Designing a minibinder against a DinB-like domain-containing protein

The target is a DinB-like domain-containing protein from a Gemmatimonadota bacterium.

Target sequence: MDPRLAPLAHTLHLNTRLLENCLAGVDDAQALRRVTPETNSMAFLVAHLADARHFLAGVLGTPLENPLAEILEYGKSQDEIGELPPLGELLAIWRRIGAHLDDTLPSIGAGRLDAESGLRFPIGDRTTLGSVAFLVQHDSYHLGQVSLLRRAFGLPAMSYR

Starting binder: GPVNPFIFLSGDEQFEEQEDENSKKAFEELKKIAKEKGITLNKLIHILAAHDVFLKSAKTAADYDEFISMVEEVLNQ

The two are predicted to dock like this:
């Protein structure tokens, strides 16, 4: 694995486990609960994270067919999209893209990572590696929101195991 | 506000970016193309990403034309 990619790959691998730990003991009704109408549910955030990881696979040149692509709408909240799949299905999609990235990241070479990505993420590094770094940050950003919602709904802190 | 098609936002965030005229035009054209194809903009973004087609800084009319040409090529396969 490219040594610049390795810490990012370890973070993605950890976050795959942590998101599942965040949803431990959460049923479908609770997963759809919103603090206010202006906020997103835990179920929406799982779907959003899975969708973003499929985009990441495309960025890396290892695309995986995304079952959420037609359900979610870019830049839209939960109120502006169709009905979400059940939480169990969302987590199965999440595991599948997580395993796909675990399997494919070791093969990504410096040539691709150093290439200009053409993406306009709010990060100073315009290479593919920079785009990967932004999407890894995005991963952890929304995991933090899910973790907060878990606590706000009276569930214990997520496990790191 | 205008939304960059290559930034993943959940609706809980705002992103302001400095956009040139040709990049704004390209984004609006992508929305139009998605509507004409009967797919979501999100689906179009994923299709393009799978074919290594991304919006670059489109500072010239030639940059815009090249991007749209690549989009059309992907969608006509």
């Amino acid at each position: 694995m490219d040594p610049r990619l390795a810490p990012l790959a370890h973070t993605l691998h950890l976050n795959t486990r942590l998101l599942e730990n965040c949803l431990a003991g959460v049923d479908d009704a609770q997963a759809l609960r919103r603090v206010t109408p202006e906020t997103n549910s835990m179920a929406f955030l799982v779907a959003h994270l899975a969708d973003a990881r499929h985009f990441l696979a495309g960025v890396l040149g290892t695309p995986l067919e995304n079952p959420l692509a037609e359900i979610l709408e870019y830049g839209k909240s939960q109120d502006e999209i169709g009905e979400l799949p059940p939480l169990g299905e969302l987590l199965a999609i999440w595991r599948r893209i997580g395993a796909h990235l675990d399997d494919t990241l070791p093969s990504i070479g410096a040539g691709r990572l150093d290439a200009e990505s053409g993406l306009r993420f709010p990060i100073g590094d315009r290479t593919t590696l920079g785009s990967v770094a932004f999407l890894v940050q995005h991963d952890s950003y929304h995991l933090g929101q899910v973790s907060l919602l878990r606590r706000a709904f009276g569930l214990p802190a997520m496990s790191y195991r | 506000g205008p939304v960059n098609p290559f930034i993943f936002l959940s609706g809980d965030e705002q992103f302001e970016e400095q956009e040139d005229e040709n990049s704004k035009k390209a984004f609006e054209e992508l929305k139009k193309i998605a509507k004409e194809k009967g797919i979501t903009l999100n689906k179009l973004i994923h299709i393009l990403a799978a074919h290594d087609v991304f919006l670059k800084s489109a500072k010239t009319a030639a940059d815009y034309d090249e991007f749209i040409s690549m989009v059309e090529e992907v969608l006509n396969q």

All structures and binding effects described here are computed predictions, not measurements.

Step 1. F6Y+F15Y+A49V is predicted to bind better than the starting design and becomes the reference. In the binder's second helix, Ala49 packs only on target Phe55, whereas Val49 also reaches Gly58 and Val59, plausibly filling a hydrophobic patch. In the binder's N-terminal loop, Tyr6 keeps target Leu119 but loses Phe55, and Tyr15 retains the contact with target Pro122. The gain cannot be assigned to one swap.

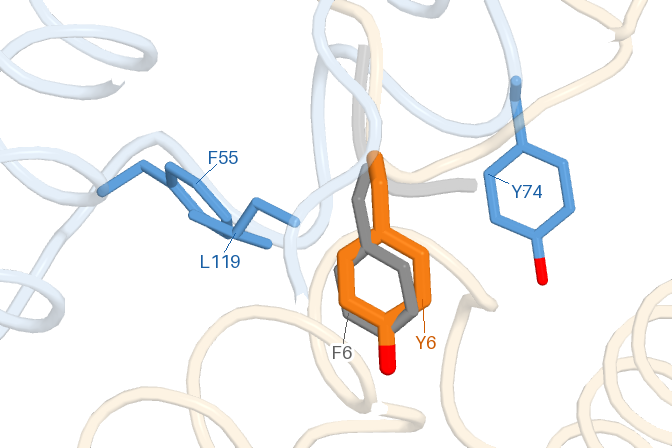
F6Y beside target Phe55, Tyr74 and Leu119, with the old side chain gray, the new one orange and target residues blue. In every panel, a dashed line is a polar contact in that particular model; the description keeps to bonds found in a majority of the models.

Step 2. Y6R+N42E+I45M is predicted to bind far worse, and no reliable pose emerges. In the reference, the binder's helical Asn42 hydrogen-bonds to target Asp51 and the Ala69 backbone. Glutamate would bring a negative charge near Asp51 and Glu73, a plausible penalty. The other swaps replace binder residues that pack on target Leu119 and Phe55.

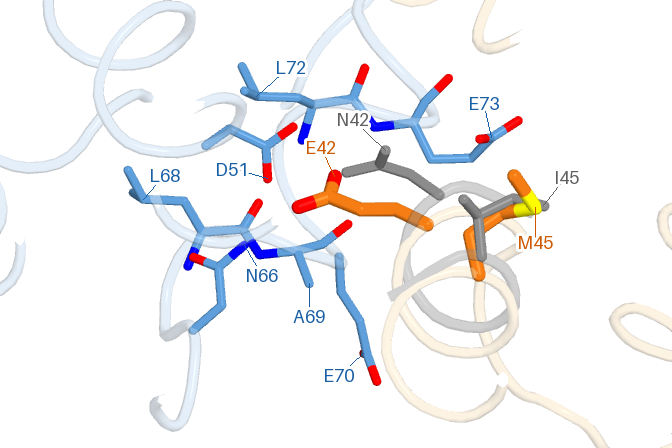
N42E and I45M overlaid on the reference pose, near target Asp51, Ala69 and Glu73.

Step 3. With F8M+V49L+F54E+L55M, computed binding goes down. Binder Phe8 packs on target Asp51, Ala52, Phe55 and His138, while its backbone hydrogen-bonds to His48 and His138. Met8 trades all this for packing on Pro122 and Phe134. Binder Leu49 loses target Val59, and binder Glu54 exchanges packing on Ser117 and Leu119 for a hydrogen bond to the Gly118 backbone.

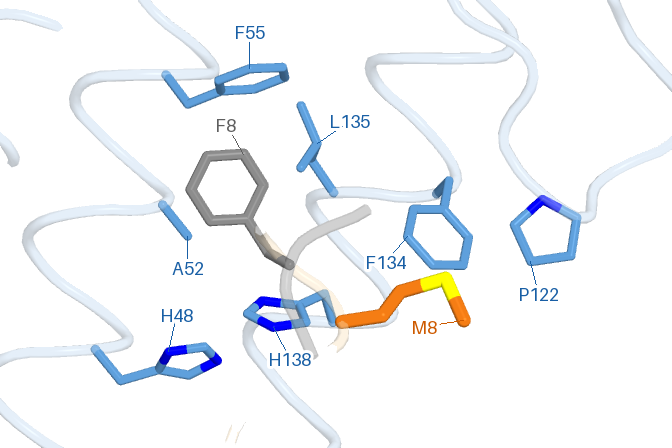
F8M among target His48, Phe55, Pro122, Phe134 and His138.

Step 4. P2A+F8L+L9N+D52V is predicted to weaken binding sharply. Binder Leu8 packs on target Asp51 and Tyr74 but lacks the backbone hydrogen bonds Phe8 makes. Binder Val52, just past the second helix, cannot keep aspartate's salt bridge with target Arg112. New hydrogen bonds to target Arg120 and Gln145 apparently fail to compensate.

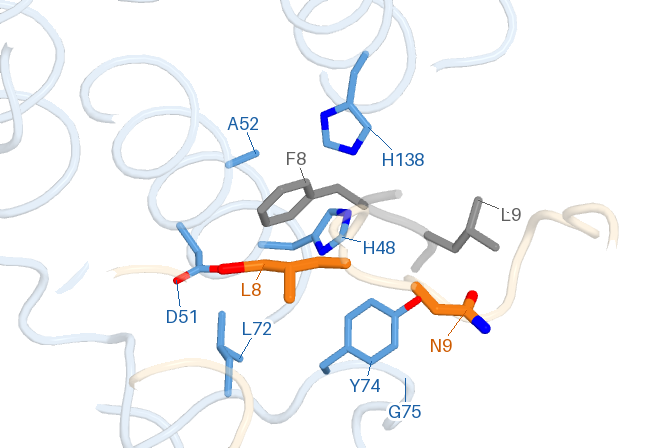
F8L and L9N near target His48, Asp51, Tyr74 and His138.

Step 5. Predicted binding is greatly reduced by F8N+K43R+H46Q+V49A, and the pose shifts. Binder Asn8 retains only the backbone bond to target His48. Binder Gln46 preserves histidine's hydrogen bonds to target Asp51 and Asn66 but not its packing, and binder Ala49 gives up Gly58 and Val59. Lost packing seems to outweigh the salt bridge binder Arg43 adds with target Glu70.

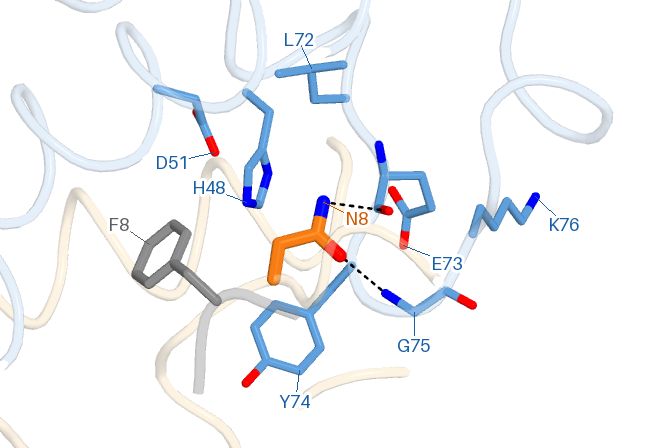
F8N near target His48, Asp51 and Tyr74.

Step 6. Y6W+I7Q+K43N+D52R is predicted to bind much worse, leaving the binder's placement uncertain. The swaps remove the charges behind the salt bridges from binder Lys43 to target Glu65 and from binder Asp52 to target Arg112. Arg52 could also repel its former partner. What the loop swaps contribute is unclear.

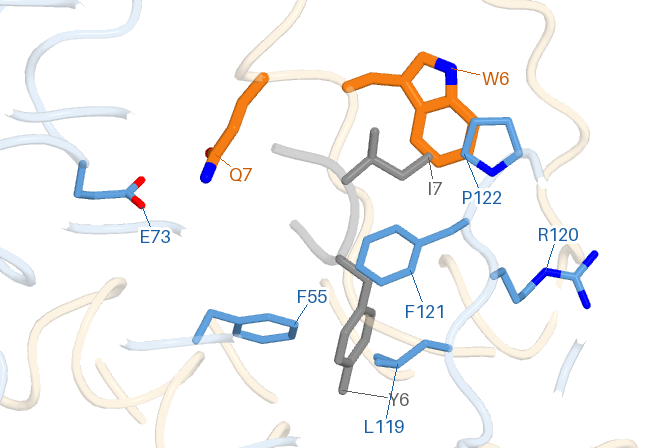
I7Q and Y6W overlaid on the reference pose, near target Leu119, Phe121 and Pro122.

Step 7. Computed binding falls steeply with Q18R+T40E+V49T+K56Q, and no dependable pose results. Binder Thr40, just before the second helix, hydrogen-bonds to the target's Ala69 backbone and packs on Glu70 and Glu73, unpromising neighbors for another glutamate. Binder Thr49 would put a hydroxyl into valine's hydrophobic patch.

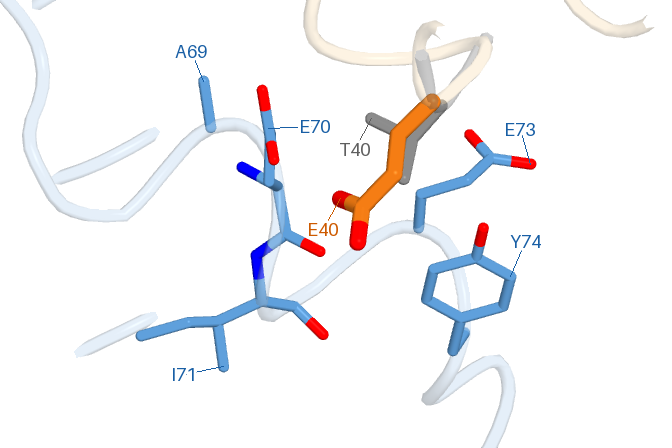
T40E overlaid on the reference pose, beside target Ala69, Glu70 and Glu73.

Step 8. T40V+H46K+V49Y is predicted to weaken binding greatly, with no trustworthy pose. On the binder, Val40 lacks threonine's hydrogen-bonding hydroxyl, and Lys46 lacks the ring that lies against target His54 and Phe55. Binder Tyr49 may be too bulky for the surface around target Gly58.

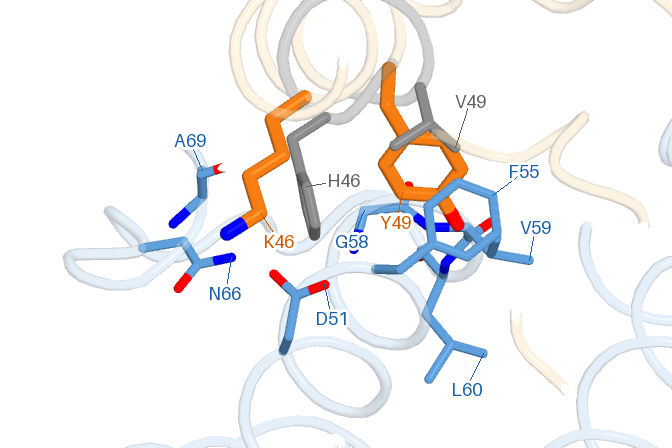
H46K and V49Y overlaid on the reference pose, near target Asp51, Phe55, Gly58 and Asn66.

Step 9. E16D+Q18F+H46N is predicted to bind worse. Binder Asn46 keeps the hydrogen bond to target Asn66 but loses the one to Asp51, along with packing on Asp51, His54 and Phe55. This is the likeliest cause, since the other swapped positions have little or no target contact. The decline comes despite new salt bridges from binder Glu19 to target Arg120 and Arg126.

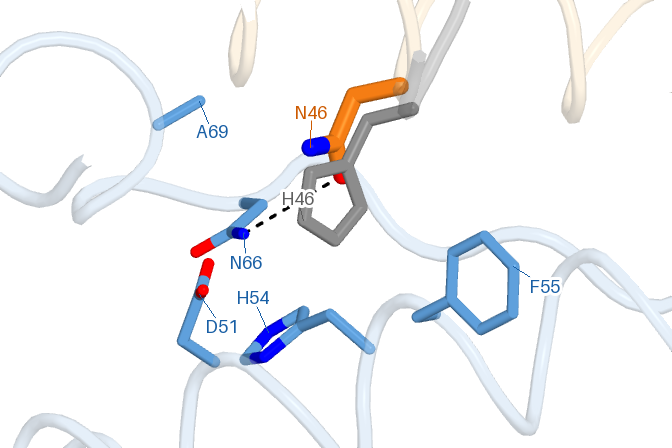
H46N near target Asp51, His54, Phe55 and Asn66.

Step 10. With F8Y+L41E+H46Y, predicted binding is sharply reduced and the pose is unreliable. Binder Tyr46 keeps a ring but probably cannot reproduce histidine's hydrogen bonds. Binder Glu41 adds an acid where the backbone bonds to target Glu73, and binder Tyr8 adds a hydroxyl to a closely packed site. Any of these could contribute.

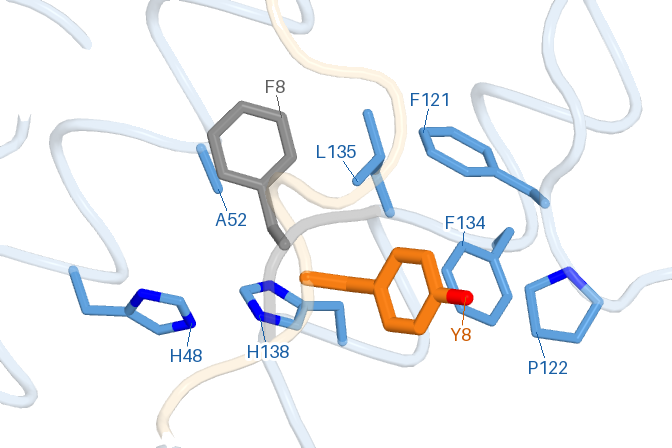
F8Y among target His48, Phe121, Phe134 and His138.

Step 11. D12H+L41N+L55Q is predicted to bind far worse and yields no convincing pose. Binder Asp12 hydrogen-bonds to target Asn40 in the reference, which histidine may not manage. Binder Leu41 bonds only through its backbone, and binder Leu55 merely grazes target Gly118, so the contacts do little to explain so large a drop.

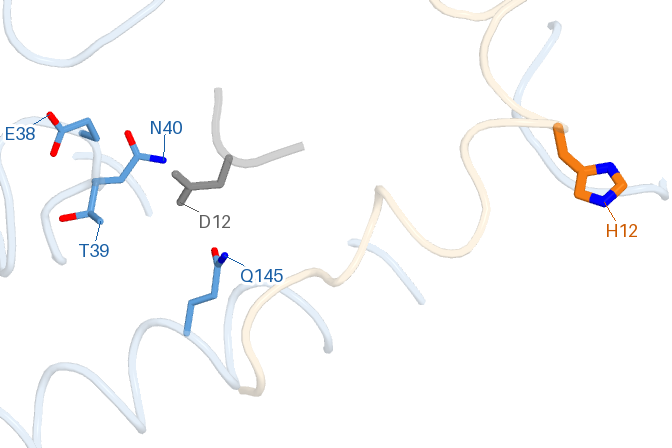
D12H overlaid on the reference pose, near target Asn40 and Gln145.

Step 12. Computed binding goes down steeply for E13I+N42Y+V49T, with the pose left in doubt. Isoleucine cannot make binder Glu13's hydrogen bond to target Tyr141, and Thr49 again adds polarity to the binder's hydrophobic contact. Binder Tyr42 may crowd the space between target Asp51 and Ala69 that asparagine's compact amide bridges.

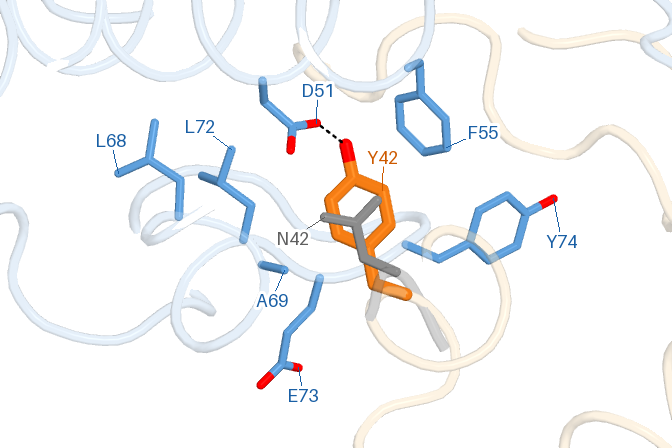
N42Y near target Asp51, Ala69 and Glu73.

Step 13. E13L+E19Q+F54E+K56A is predicted to weaken binding severely, and no credible pose appears. Binder Leu13 again removes the group that bonds to target Tyr141. In the binder's third helix, Glu54 replaces a ring packed on target Ser117 and Leu119 with a charge, probably a poor match for the leucine.

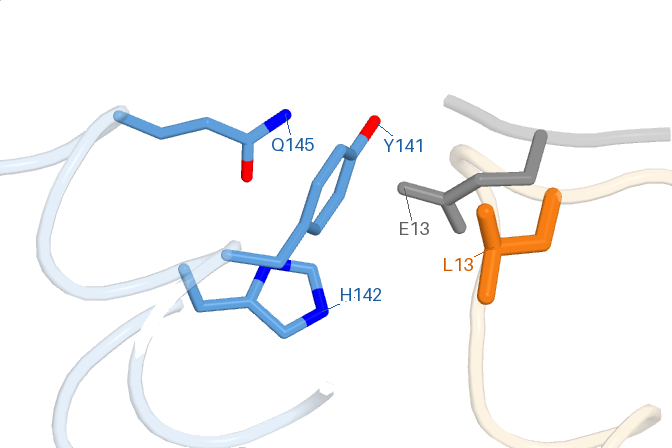
E13L beside target Tyr141, His142 and Gln145.

Step 14. Predicted binding is much reduced with F8A+E13Y+H46Q+D52M, and the binder's position is uncertain. The swaps strip the rings from binder Phe8 and His46, and remove the carboxylates with which binder Glu13 and Asp52 engage target Tyr141 and Arg112. Their separate costs are unknown.

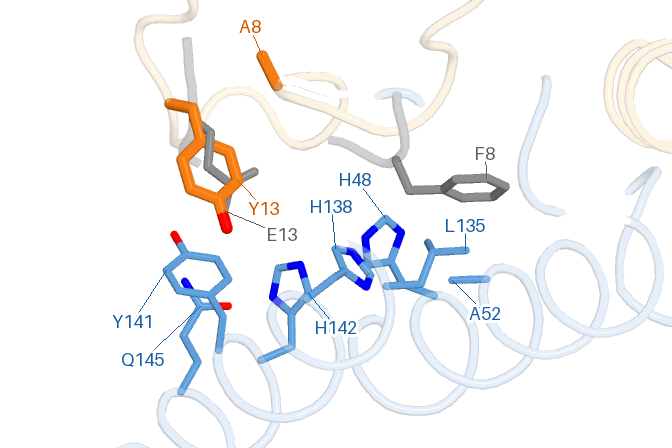
F8A and E13Y overlaid on the reference pose, near target His48, His138 and Tyr141.

Step 15. F8W+E72R+L75V is predicted to bind better and replaces the step 1 design as the reference. Binder Trp8 preserves the backbone bonds to target His48 and His138 and the packing on His138, while exchanging Asp51, Ala52 and Phe55 for Phe121, Pro122 and Phe134. Binder Pro5 gains target Phe121, and binder Tyr15 loses Pro122. The other swaps, in the fourth helix, make no steady target contact, so the larger ring is the likely, though unisolated, contributor.

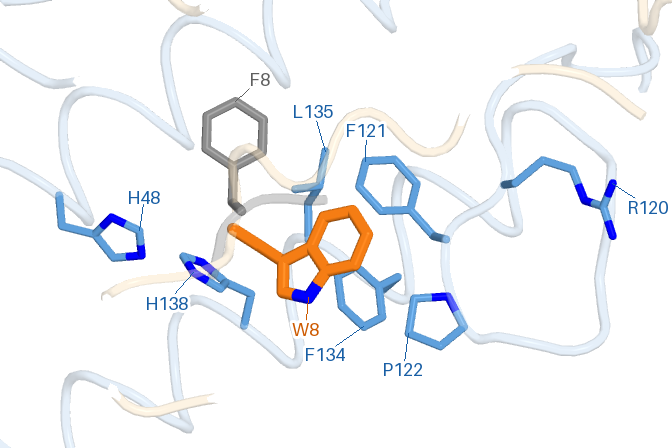
F8W among target His48, Phe121, Pro122, Phe134 and His138.

Step 16. V3L+Q14K+I45F+A58E is predicted to strengthen binding and is carried forward as the reference. Binder Val3 only brushes the target, whereas Leu3 forms a backbone-to-backbone hydrogen bond with Arg120. Binder Ile45 packs on target Phe55, and Phe45 instead meets Tyr74, a plausible aromatic pairing. Unlike alanine, binder Glu58 packs on target Glu116 and Gly118, although this brings like charges together. Binder Lys14 makes no steady contact.

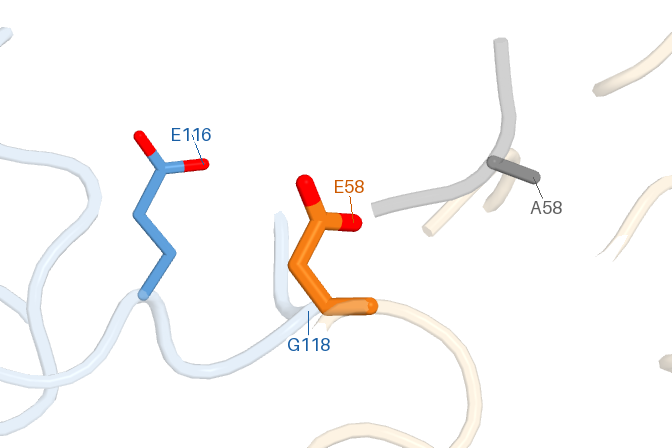
A58E beside target Glu116 and Gly118, with the earlier binder overlaid on the new pose.

Step 17. L3Y+G11Q+F45S is predicted to bind far worse. Binder Tyr3 loses the backbone bond to target Arg120, and binder Ser45 gives up the packing on Tyr74. Binder Gln11, replacing a glycine with no steady contact, packs on target Glu38, Thr39 and Ser77 and hydrogen-bonds to the Pro37 and Thr39 backbones. These additions apparently cannot offset the losses, and removing glycine may also strain the loop.

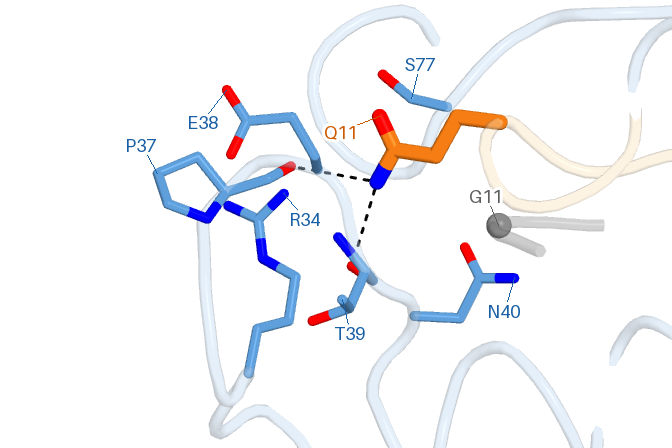
G11Q near target Pro37, Glu38, Thr39 and Ser77.

The best design is the step 16 reference, which combines the swaps of steps 1, 15 and 16. It is predicted to bind far better than the start, with a confidently modelled interface.

Final binder: GPLNPYIWLSGDEKYEEQEDENSKKAFEELKKIAKEKGITLNKLFHILVAHDVFLKSEKTAADYDEFISMVREVVNQ

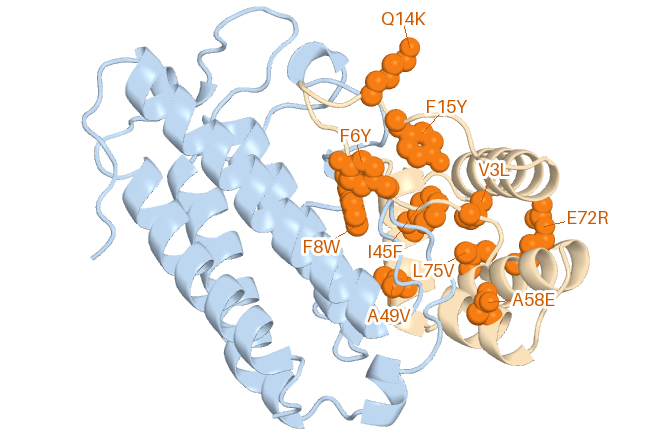
The whole final complex, with the target pale blue, the binder pale orange and side chains that differ from the start shown as orange spheres.

Because the swaps come in groups, preferences at single positions are inferences. In the binder's second helix, the predictions favor a compact amide at 42 for target Asp51 and Ala69, and histidine at 46 to combine hydrogen bonding with ring packing. They also favor an aromatic at 45 against target Tyr74 and a small branched hydrophobe at 49 against Phe55, Gly58 and Val59. Around these, the favored designs keep binder Thr40 on target Ala69 and Glu70, binder Lys43 paired with Glu65, binder Asp52 paired with Arg112, and binder Phe54 on Leu119.

In the binder's N-terminal loop, the predictions favor tryptophan at 8, which in the final model packs on target Tyr74 and Phe121. Leucine at 3 accompanies a backbone bond to target Arg120, and binder Asp12 and Glu13 meet Gln145 and Tyr141. The predictions disfavor variants that place acids at binder positions 40 to 42, replace His46, remove the ring at 8, lose the salt bridges, or trade hydrophobic packing for extra polar contacts.